A tyrosine on one strand of the single-stranded DNA-binding protein from Cutibacterium avidum lay against a cluster of hydrophobic side chains from the starting nanobody.

Target: MSANPSNTVVITGRLARDPKVFGNGDGSATVRFTVMADRTYTDKRGVDSDAIPFKTYVASKEVYDKLWGRLHTGDLVTITGALKIDHYIRGGQDVYEPTVEPDRVKFLDSRKIVADRLAARVAAATTAAAAEAELETAV

Starting nanobody: QVQLQESGGGLVQPGGSLRLSCAASGFTVSNKDMRWYRQAPGEEREFVAFIRSNGRITNYADSVKGRFTISRDNGKNTLYLQMNSLKPEDTAVYFCVADIGFDYQSWGQGTQVTVSS

In silico complex, binder last:
């Protein structure tokens, strides 16, 4: 998909959490995720990054597995896309909610770094599950 | 205020047809991804049909493909589900669903469809 020269956004940052996937029942889905983009400053409340919301429609499980399913918490990426504005009425007020529709994703971490991060998450989850099982049996 | 109101449900014989309508307010249907879901008593909600905001992409559950058609009328701000060749297993409450914002999905109250002889 070629970029629209009138509407292009480029964001570099780390995923705040694993993407949320809302399946349509037929292998297609809406995928949502947030990328934390560092600021050059820290504001008065201690905030030093911006949470950039991304949303895309994925036509099949194959497309999902090849790209969107590879995104995980902490992954460093550059995403090119377009700014979209969701407009709706809430509480009698117009709401204009920006999101980015991603077009291209470039992964900046090496495959080894990504694999190591995933392995650490699995190990931590396994340790937590073992600890919970011991607590339940110790009664 | 976002609202979705389904209508057009009712009792129909097997092989019959119904058209469900979903009148939307508080947003423009042509700007949102929209869906139909259904739920039979004691069952989980089941995906039925999807229409993308651009209107060119539609998807259907295997159980309804070829029999049901999702569409919309942007002038009336209304989503439709045309249901043909209805079967008893299509009996359910049908819900209109819209993806309004990043973390905001709206559901209608539903309309009952009953297919029996």
């Amino acid at each position: 998909m070629s970029a629209n020269p009138s509407n292009t956004v480029v964001i570099t940052g780390r995923l705040a959490r694993d993407p949320k996937v809302f399946g349509n029942g037929d292998g297609s889905a809406t995928v949502r995720f947030t990328v934390m983009a560092d600021r050059t400053y820290t504001d008065k409340r201690g905030v030093d990054s911006d949470a950039i919301p991304f949303k895309t429609y994925v036509a099949s499980k194959e497309v999902y597995d090849k790209l969107w399913g590879r995104l995980h918490t902490g992954d460093l990426v550059t995403i090119t896309g377009a700014l979209k504005i969701d407009h709706y009425i809430r509480g009698g007020q117009d709401v204009y909610e920006p999101t980015v529709e991603p077009d291209r994703v470039k992964f900046l971490d090496s495959r080894k770094i990504v694999a190591d991060r995933l392995a650490a998450r699995v190990a931590a989850a396994t340790t937590a599950a073992a600890a919970e099982a011991e607590l339940e049996t110790a009664v | 205020q976002v609202q979705l109101q389904e209508s057009g449900g009712g009792l129909v014989q097997p092989g019959g047809s119904l058209r469900l309508s979903c009148a939307a307010s508080g947003f423009t249907v042509s700007n949102k991804d929209m869906r139909w879901y259904r739920q039979a008593p004691g069952e989980e909600r089941e995906f039925v049909a999807f229409i993308r905001s651009n209107g060119r992409i539609t998807n259907y559950a295997d159980s309804v493909k070829g029999r049901f058609t999702i569409s919309r009328d942007n002038g009336k701000n209304t989503l439709y589900l045309q249901m043909n060749s209805l079967k008893p297993e299509d009996t359910a409450v049908y819900f209109c669903v819209a993806d309004i914002g990043f973390d905001y999905q709206s559901w209608g109250q539903g309309t009952q469809v009953t297919v029996s002889s």

That tyrosine, Y88, met the nanobody's V2, F27, I100 and Y104. Numbering is sequential along each chain rather than by an antibody scheme, and replacements are always in the nanobody. All structures and binding changes here were computed, not measured.

## Trial 1: Positions 33 and 100

In D33→E + I100→R, the CDR1 aspartate had grazed target T30 and the CDR3 isoleucine had rested on Y88. Predicted affinity was far lower than for the starting design, and no reliable pose emerged. Arginine may have suited the hydrophobic cluster poorly.

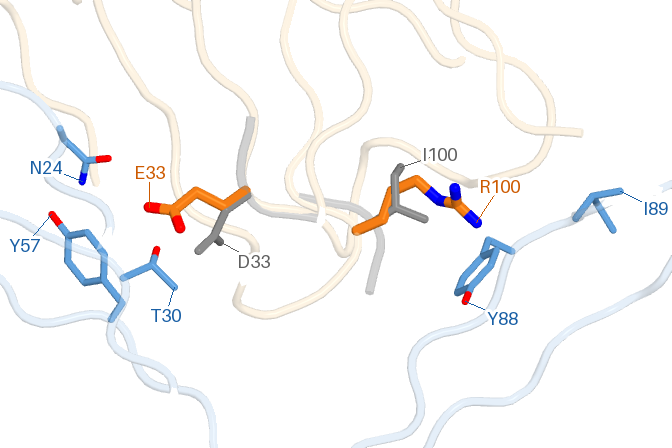
I100→R + D33→E on the earlier pose near target T30 and Y88, with old side chains gray, new ones orange and target residues blue. Each close-up shows one of several predicted models, with close polar atoms joined by dashes; the description keeps to bonds found in a majority of the models.

## Trial 2: Two glycines and an isoleucine

G26→I + I100→K + G101→N altered a backbone hydrogen bond partner of target I89, the Y88 contact, and a glycine skimming target D86 and E97. The combination was predicted to be very harmful. The complex was uncertain, but added bulk or charge could have been responsible.

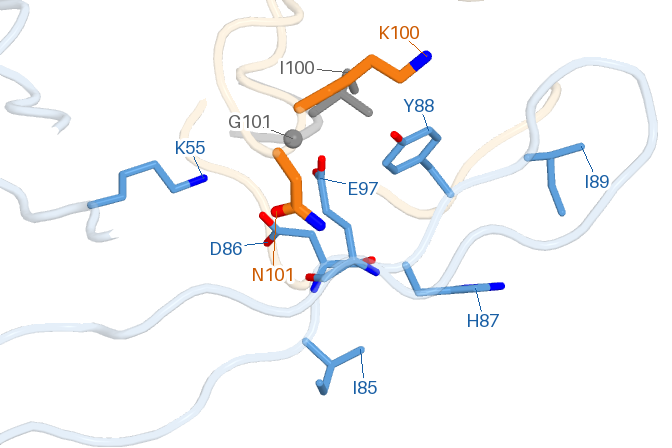
G101→N + I100→K on the earlier pose, near target D86, Y88 and E97.

## Trial 3: One change per loop

Before F27→L + N59→R + F102→Y, F27 touched target Y88, N59 hydrogen-bonded to target D26, S28 and Y57, and F102 lay against target R32, P53 and T99. A much weaker binder was expected, with no dependable structure to show why.

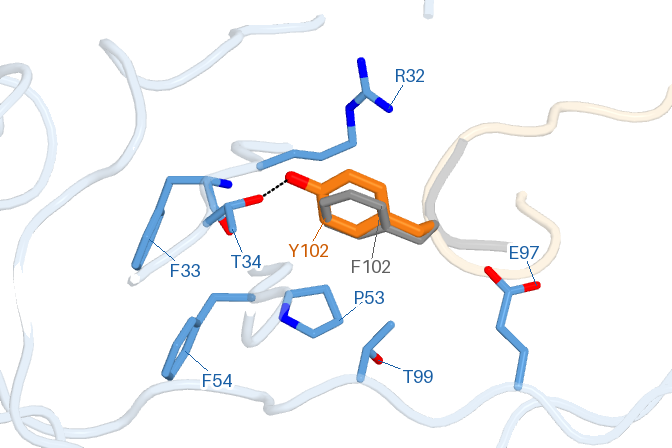
F102→Y beside target R32, P53 and T99.

## Trial 4: Two phenylalanines

F27→L + F102→H revisited the rings on target Y88 and P53. This was predicted to be severely damaging and left the pose unresolved. Smaller side chains may have covered these surfaces less well.

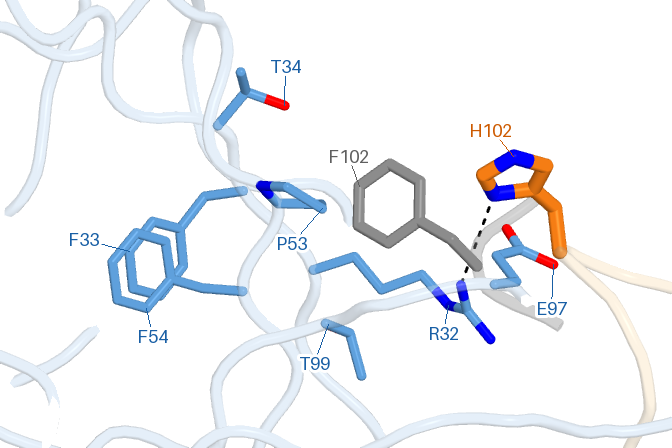
F102→H beside target R32, F33 and P53.

## Trial 5: CDR2 and position 100

F50→H + R52→P + I100→F changed two residues lying on target Y57, with R52 also pairing with target E101, plus the Y88 contact. Predicted affinity fell steeply, without a trustworthy pose. Proline could not have kept the salt bridge and may have distorted CDR2.

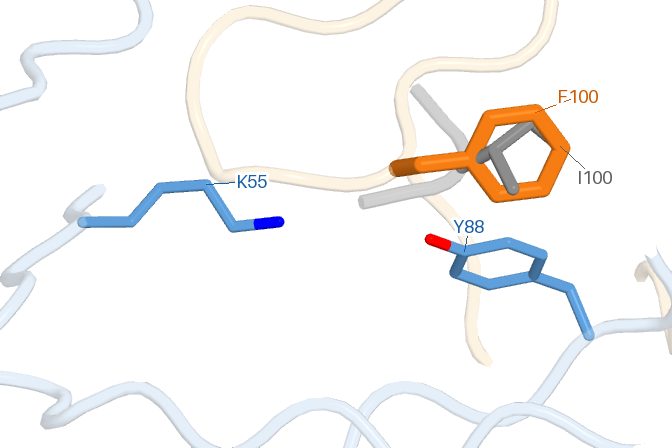
I100→F on the earlier pose, near target K55 and Y88.

## Trial 6: Three polar residues

D33→Y + N59→K + D103→Y removed a light touch on target T30, the asparagine's hydrogen bonds and a salt bridge to target R32. The set was predicted to be strongly deleterious. No convincing complex formed, so the cause stayed open.

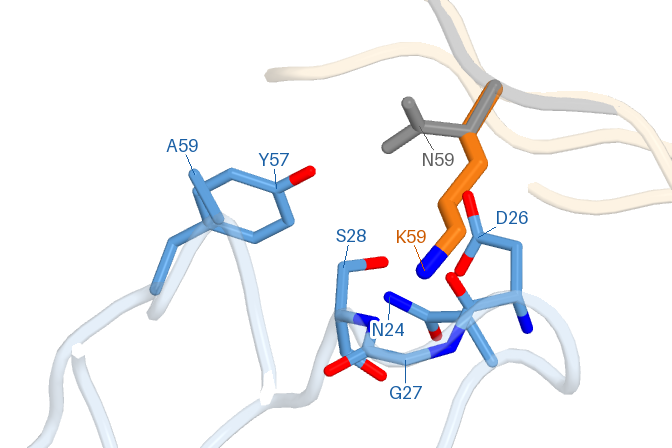
N59→K on the earlier pose, near target D26, S28 and Y57.

## Trial 7: Positions 26 and 102

G26→E + F102→W enlarged the glycine bonded to target I89 and the ring against target P53. The variant was expected to bind far more weakly and could not be placed confidently. Either site may have lacked room.

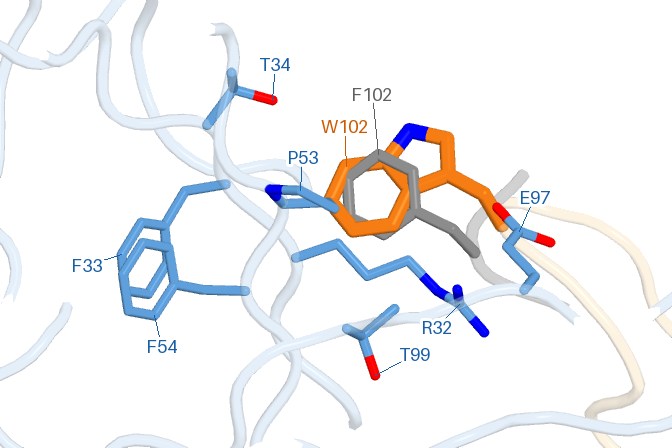
F102→W beside target R32, P53 and F54.

## Trial 8: A lysine and two leucines

R52→K + I100→L + D103→L changed the partners of target E101, Y88 and R32, respectively. Predicted affinity was much lower, and the pose was doubtful. Two swaps were conservative, but leucine at 103 could not pair with a charge.

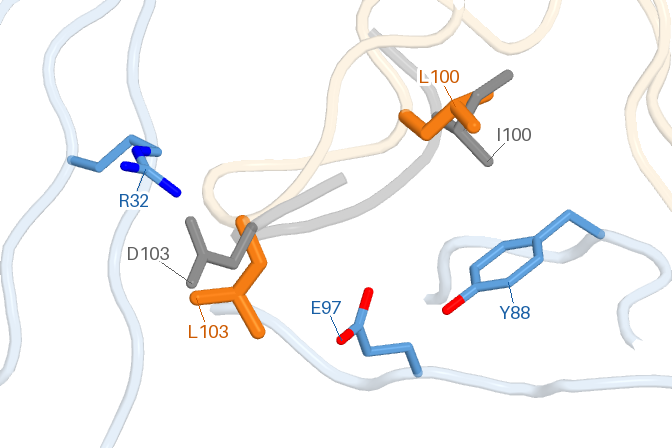
D103→L + I100→L on the earlier pose, near target R32 and Y88.

## Trial 9: Longer side chains

In S30→R + K32→R + D99→E, S30 had no stable partner, K32 formed a salt bridge with target D86, and D99 only brushed target T30. The trio was predicted to be beneficial and became the current lead.

The nanobody's new R32 kept the bridge and bonded to the backbone of target H87, while its R30 stayed unengaged. E99 lay against target F22 and T30, hydrogen-bonding to the latter. The added reach plausibly outweighed the loss of salt bridges from R52 and D103.

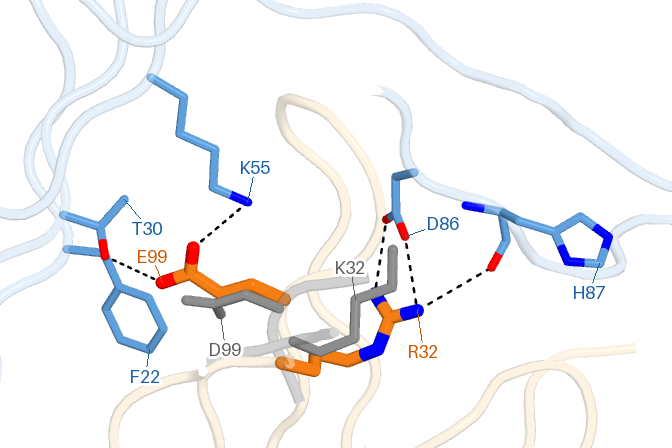
K32→R + D99→E with target F22, T30, D86 and H87.

## Trial 10: Positions 32, 101 and 105

R32→K + G101→S + Q105→Y restored the nanobody's lysine facing target D86, replaced a glycine whose backbone bonded to target K55 and D86, and changed a glutamine on target F22. Predicted affinity was higher, so all three were carried forward.

Lysine kept both of arginine's contacts. S101 nestled against target D86 and hydrogen-bonded to E97, while Y105 covered target F22 and R32. The bridge from D103 also returned, so the gain may have been shared.

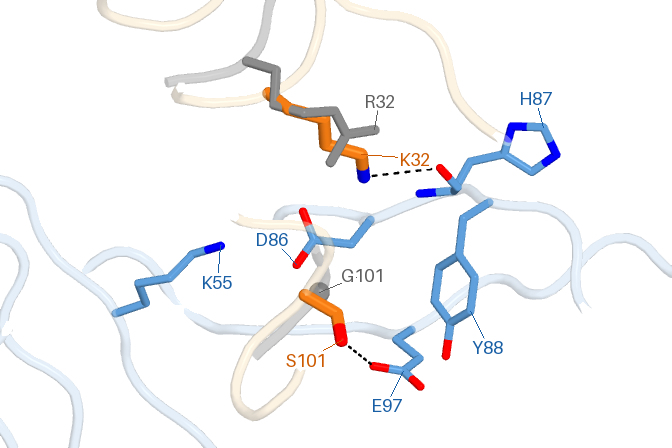
G101→S + R32→K with target D86, H87 and E97.

## Trial 11: Around two target tyrosines

Before F50→Y + I57→V + Y104→S, F50 lay on target N24 and Y57, the nanobody's I57 grazed that tyrosine, and Y104 touched target Y88. The result was predicted to be highly damaging, with no credible pose. Serine perhaps left Y88 less covered.

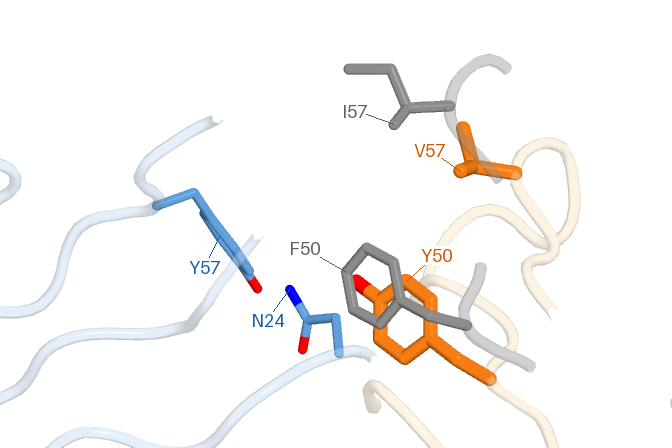
F50→Y + I57→V near target N24 and Y57.

## Trial 12: A proline and two reversions

R52→P + S101→G + Y105→Q changed an arginine resting on target Y57 and withdrew the recent partners of target E97 and F22. A much weaker binder was expected. P52 had no lasting contact, and G101 and Q105 merely skimmed the surface, so all three losses may have mattered.

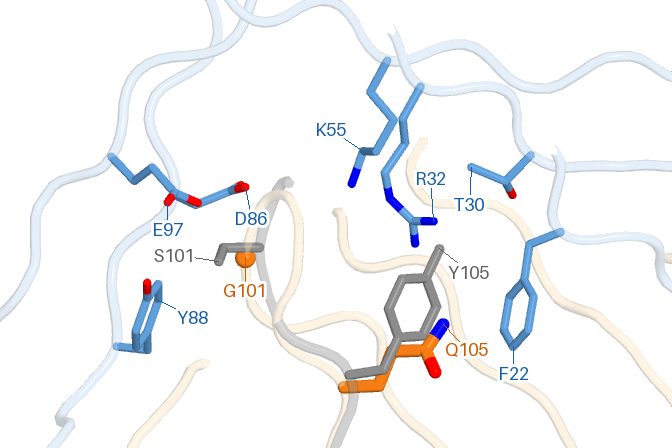
S101→G + Y105→Q with target F22, R32, D86 and E97.

## Trial 13: Acid lengths in CDR3

In E99→D + D103→E + Y104→L, E99 had engaged target T30 and K55, D103 target R32, and Y104 target Y88. The changes were predicted to be harmful. D99 paired with target R32 and K55 but lost T30, E103 disengaged, and L104 still touched Y88. With charge unchanged, side-chain length probably mattered.

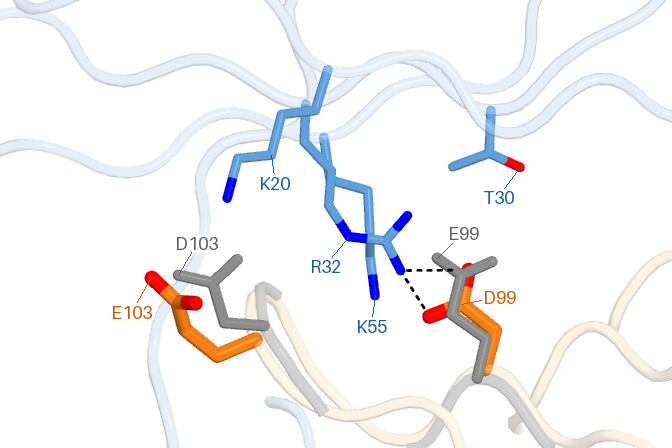
E99→D + D103→E with target T30, R32 and K55.

## Trial 14: Positions 59, 100 and 103

N59→T + I100→Y + D103→E altered the hydrogen bonds to target D26, S28 and Y57, the Y88 contact and a bridge to target R32. Predicted affinity dropped sharply. Y100 still met Y88, but T59 only leaned on target D26, E103 again found no partner, and S101 lost its hold on target D86 and E97. The missing polar bonds were a likely cost.

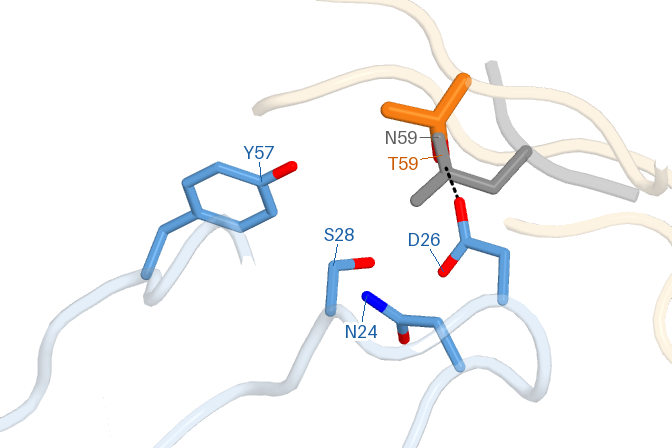
N59→T with target D26, S28 and Y57.

## Trial 15: Across the three loops

K32→Y + R52→E + F102→I replaced the partners of target D86 and Y57, and a ring now touching target R32, F33, P53, F54 and T99. This was predicted to be very deleterious, and the pose was unreliable. Glutamate at 52 might have been repelled by target E101.

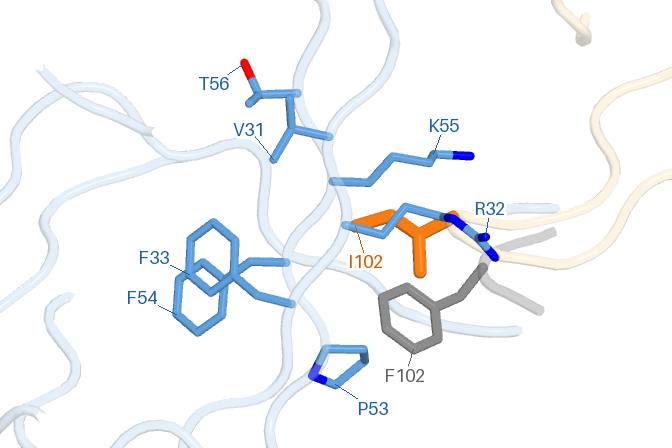
F102→I on the earlier pose, near target F33, P53 and F54.

## Trial 16: Positions 33 and 105

Before D33→E + Y105→D, the aspartate scarcely reached target T30 and the tyrosine covered target F22 and R32. The pair was predicted to be advantageous and became the current lead.

E33 formed a salt bridge with target K55, and D105 formed one with target R32 while still touching F22. The nanobody's R35 and V97 also gained contacts with F22. Acids likely suited this basic patch, hinting that E33 was not the problem in trial 1.

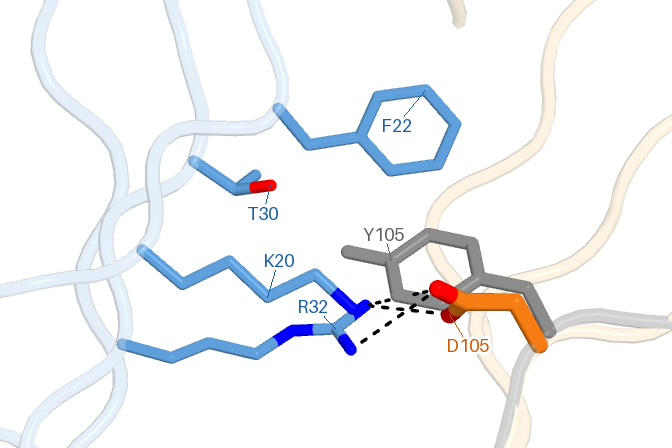
Y105→D with target F22 and R32.

## Trial 17: Positions 35, 101 and 105

R35→S + S101→T + D105→P changed an arginine hydrogen-bonded to target F22, N24 and T30, along with the partners of target E97 and R32. Predicted affinity was far lower, with no settled pose. Serine was probably too short to replace arginine's network.

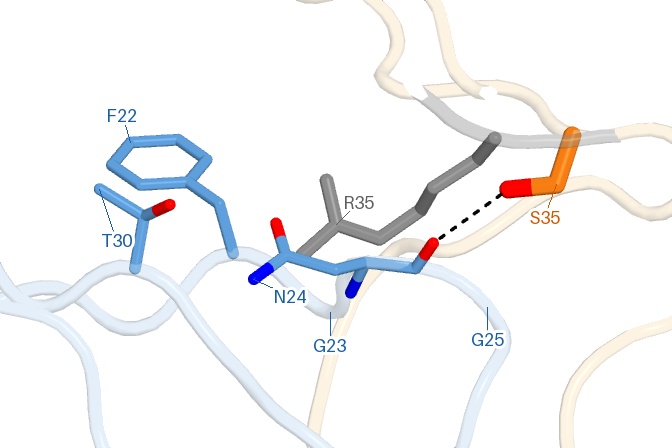
R35→S near target F22, N24 and T30.

## Trial 18: Positions 33, 57 and 100

E33→K + I57→G + I100→N replaced the acid paired with target K55 and the isoleucines on target Y57 and Y88. The set was predicted to be severely harmful. Although the complex was uncertain, facing like charges and lost hydrophobic cover were plausible causes.

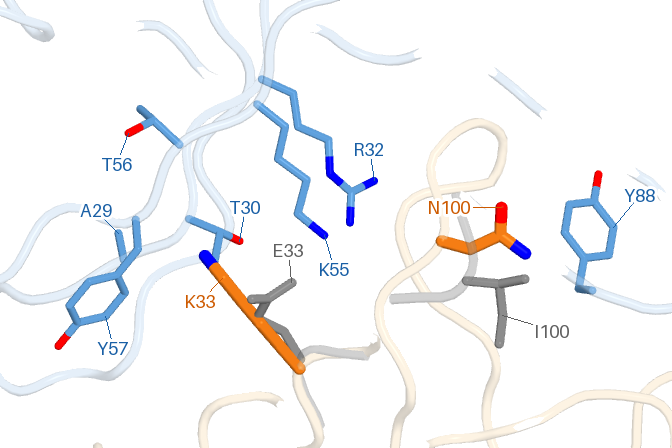
E33→K + I100→N on the earlier pose, near target K55, Y57 and Y88.

## What the target wants

The best design came from trial 16 and carried S30→R + D33→E + D99→E + G101→S + Q105→D. It had a confidently modelled interface and far higher predicted affinity than the start.

Final nanobody: QVQLQESGGGLVQPGGSLRLSCAASGFTVRNKEMRWYRQAPGEEREFVAFIRSNGRITNYADSVKGRFTISRDNGKNTLYLQMNSLKPEDTAVYFCVAEISFDYDSWGQGTQVTVSS

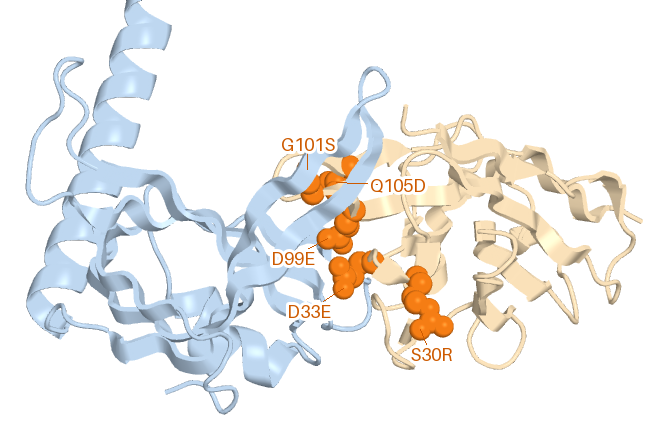
The final complex, with the target pale blue, the nanobody pale orange and changed side chains as orange spheres.

The predictions favored acids of suitable length facing target R32 and K55: glutamate at nanobody positions 33 and 99, and aspartate at 105. They also favored serine at 101 beside target E97, and lysine or arginine at 32 near target D86 and H87.

The best models kept hydrophobic cover from V2, F27, I100 and Y104 on target Y88, and from F50, I57 and the long side chain of R52 on target Y57. F102 lay against target F33, P53 and F54, R35 and N59 supplied hydrogen bonds around the target's N24–D26 loop, and Q1 and G26 bonded to the backbone of target I89.

The predictions disfavored every variant that replaced G26, R52, N59, I100, F102 or D103, and one that put lysine opposite target K55. Because replacements always came in groups, these are cautions about combinations rather than verdicts on single residues.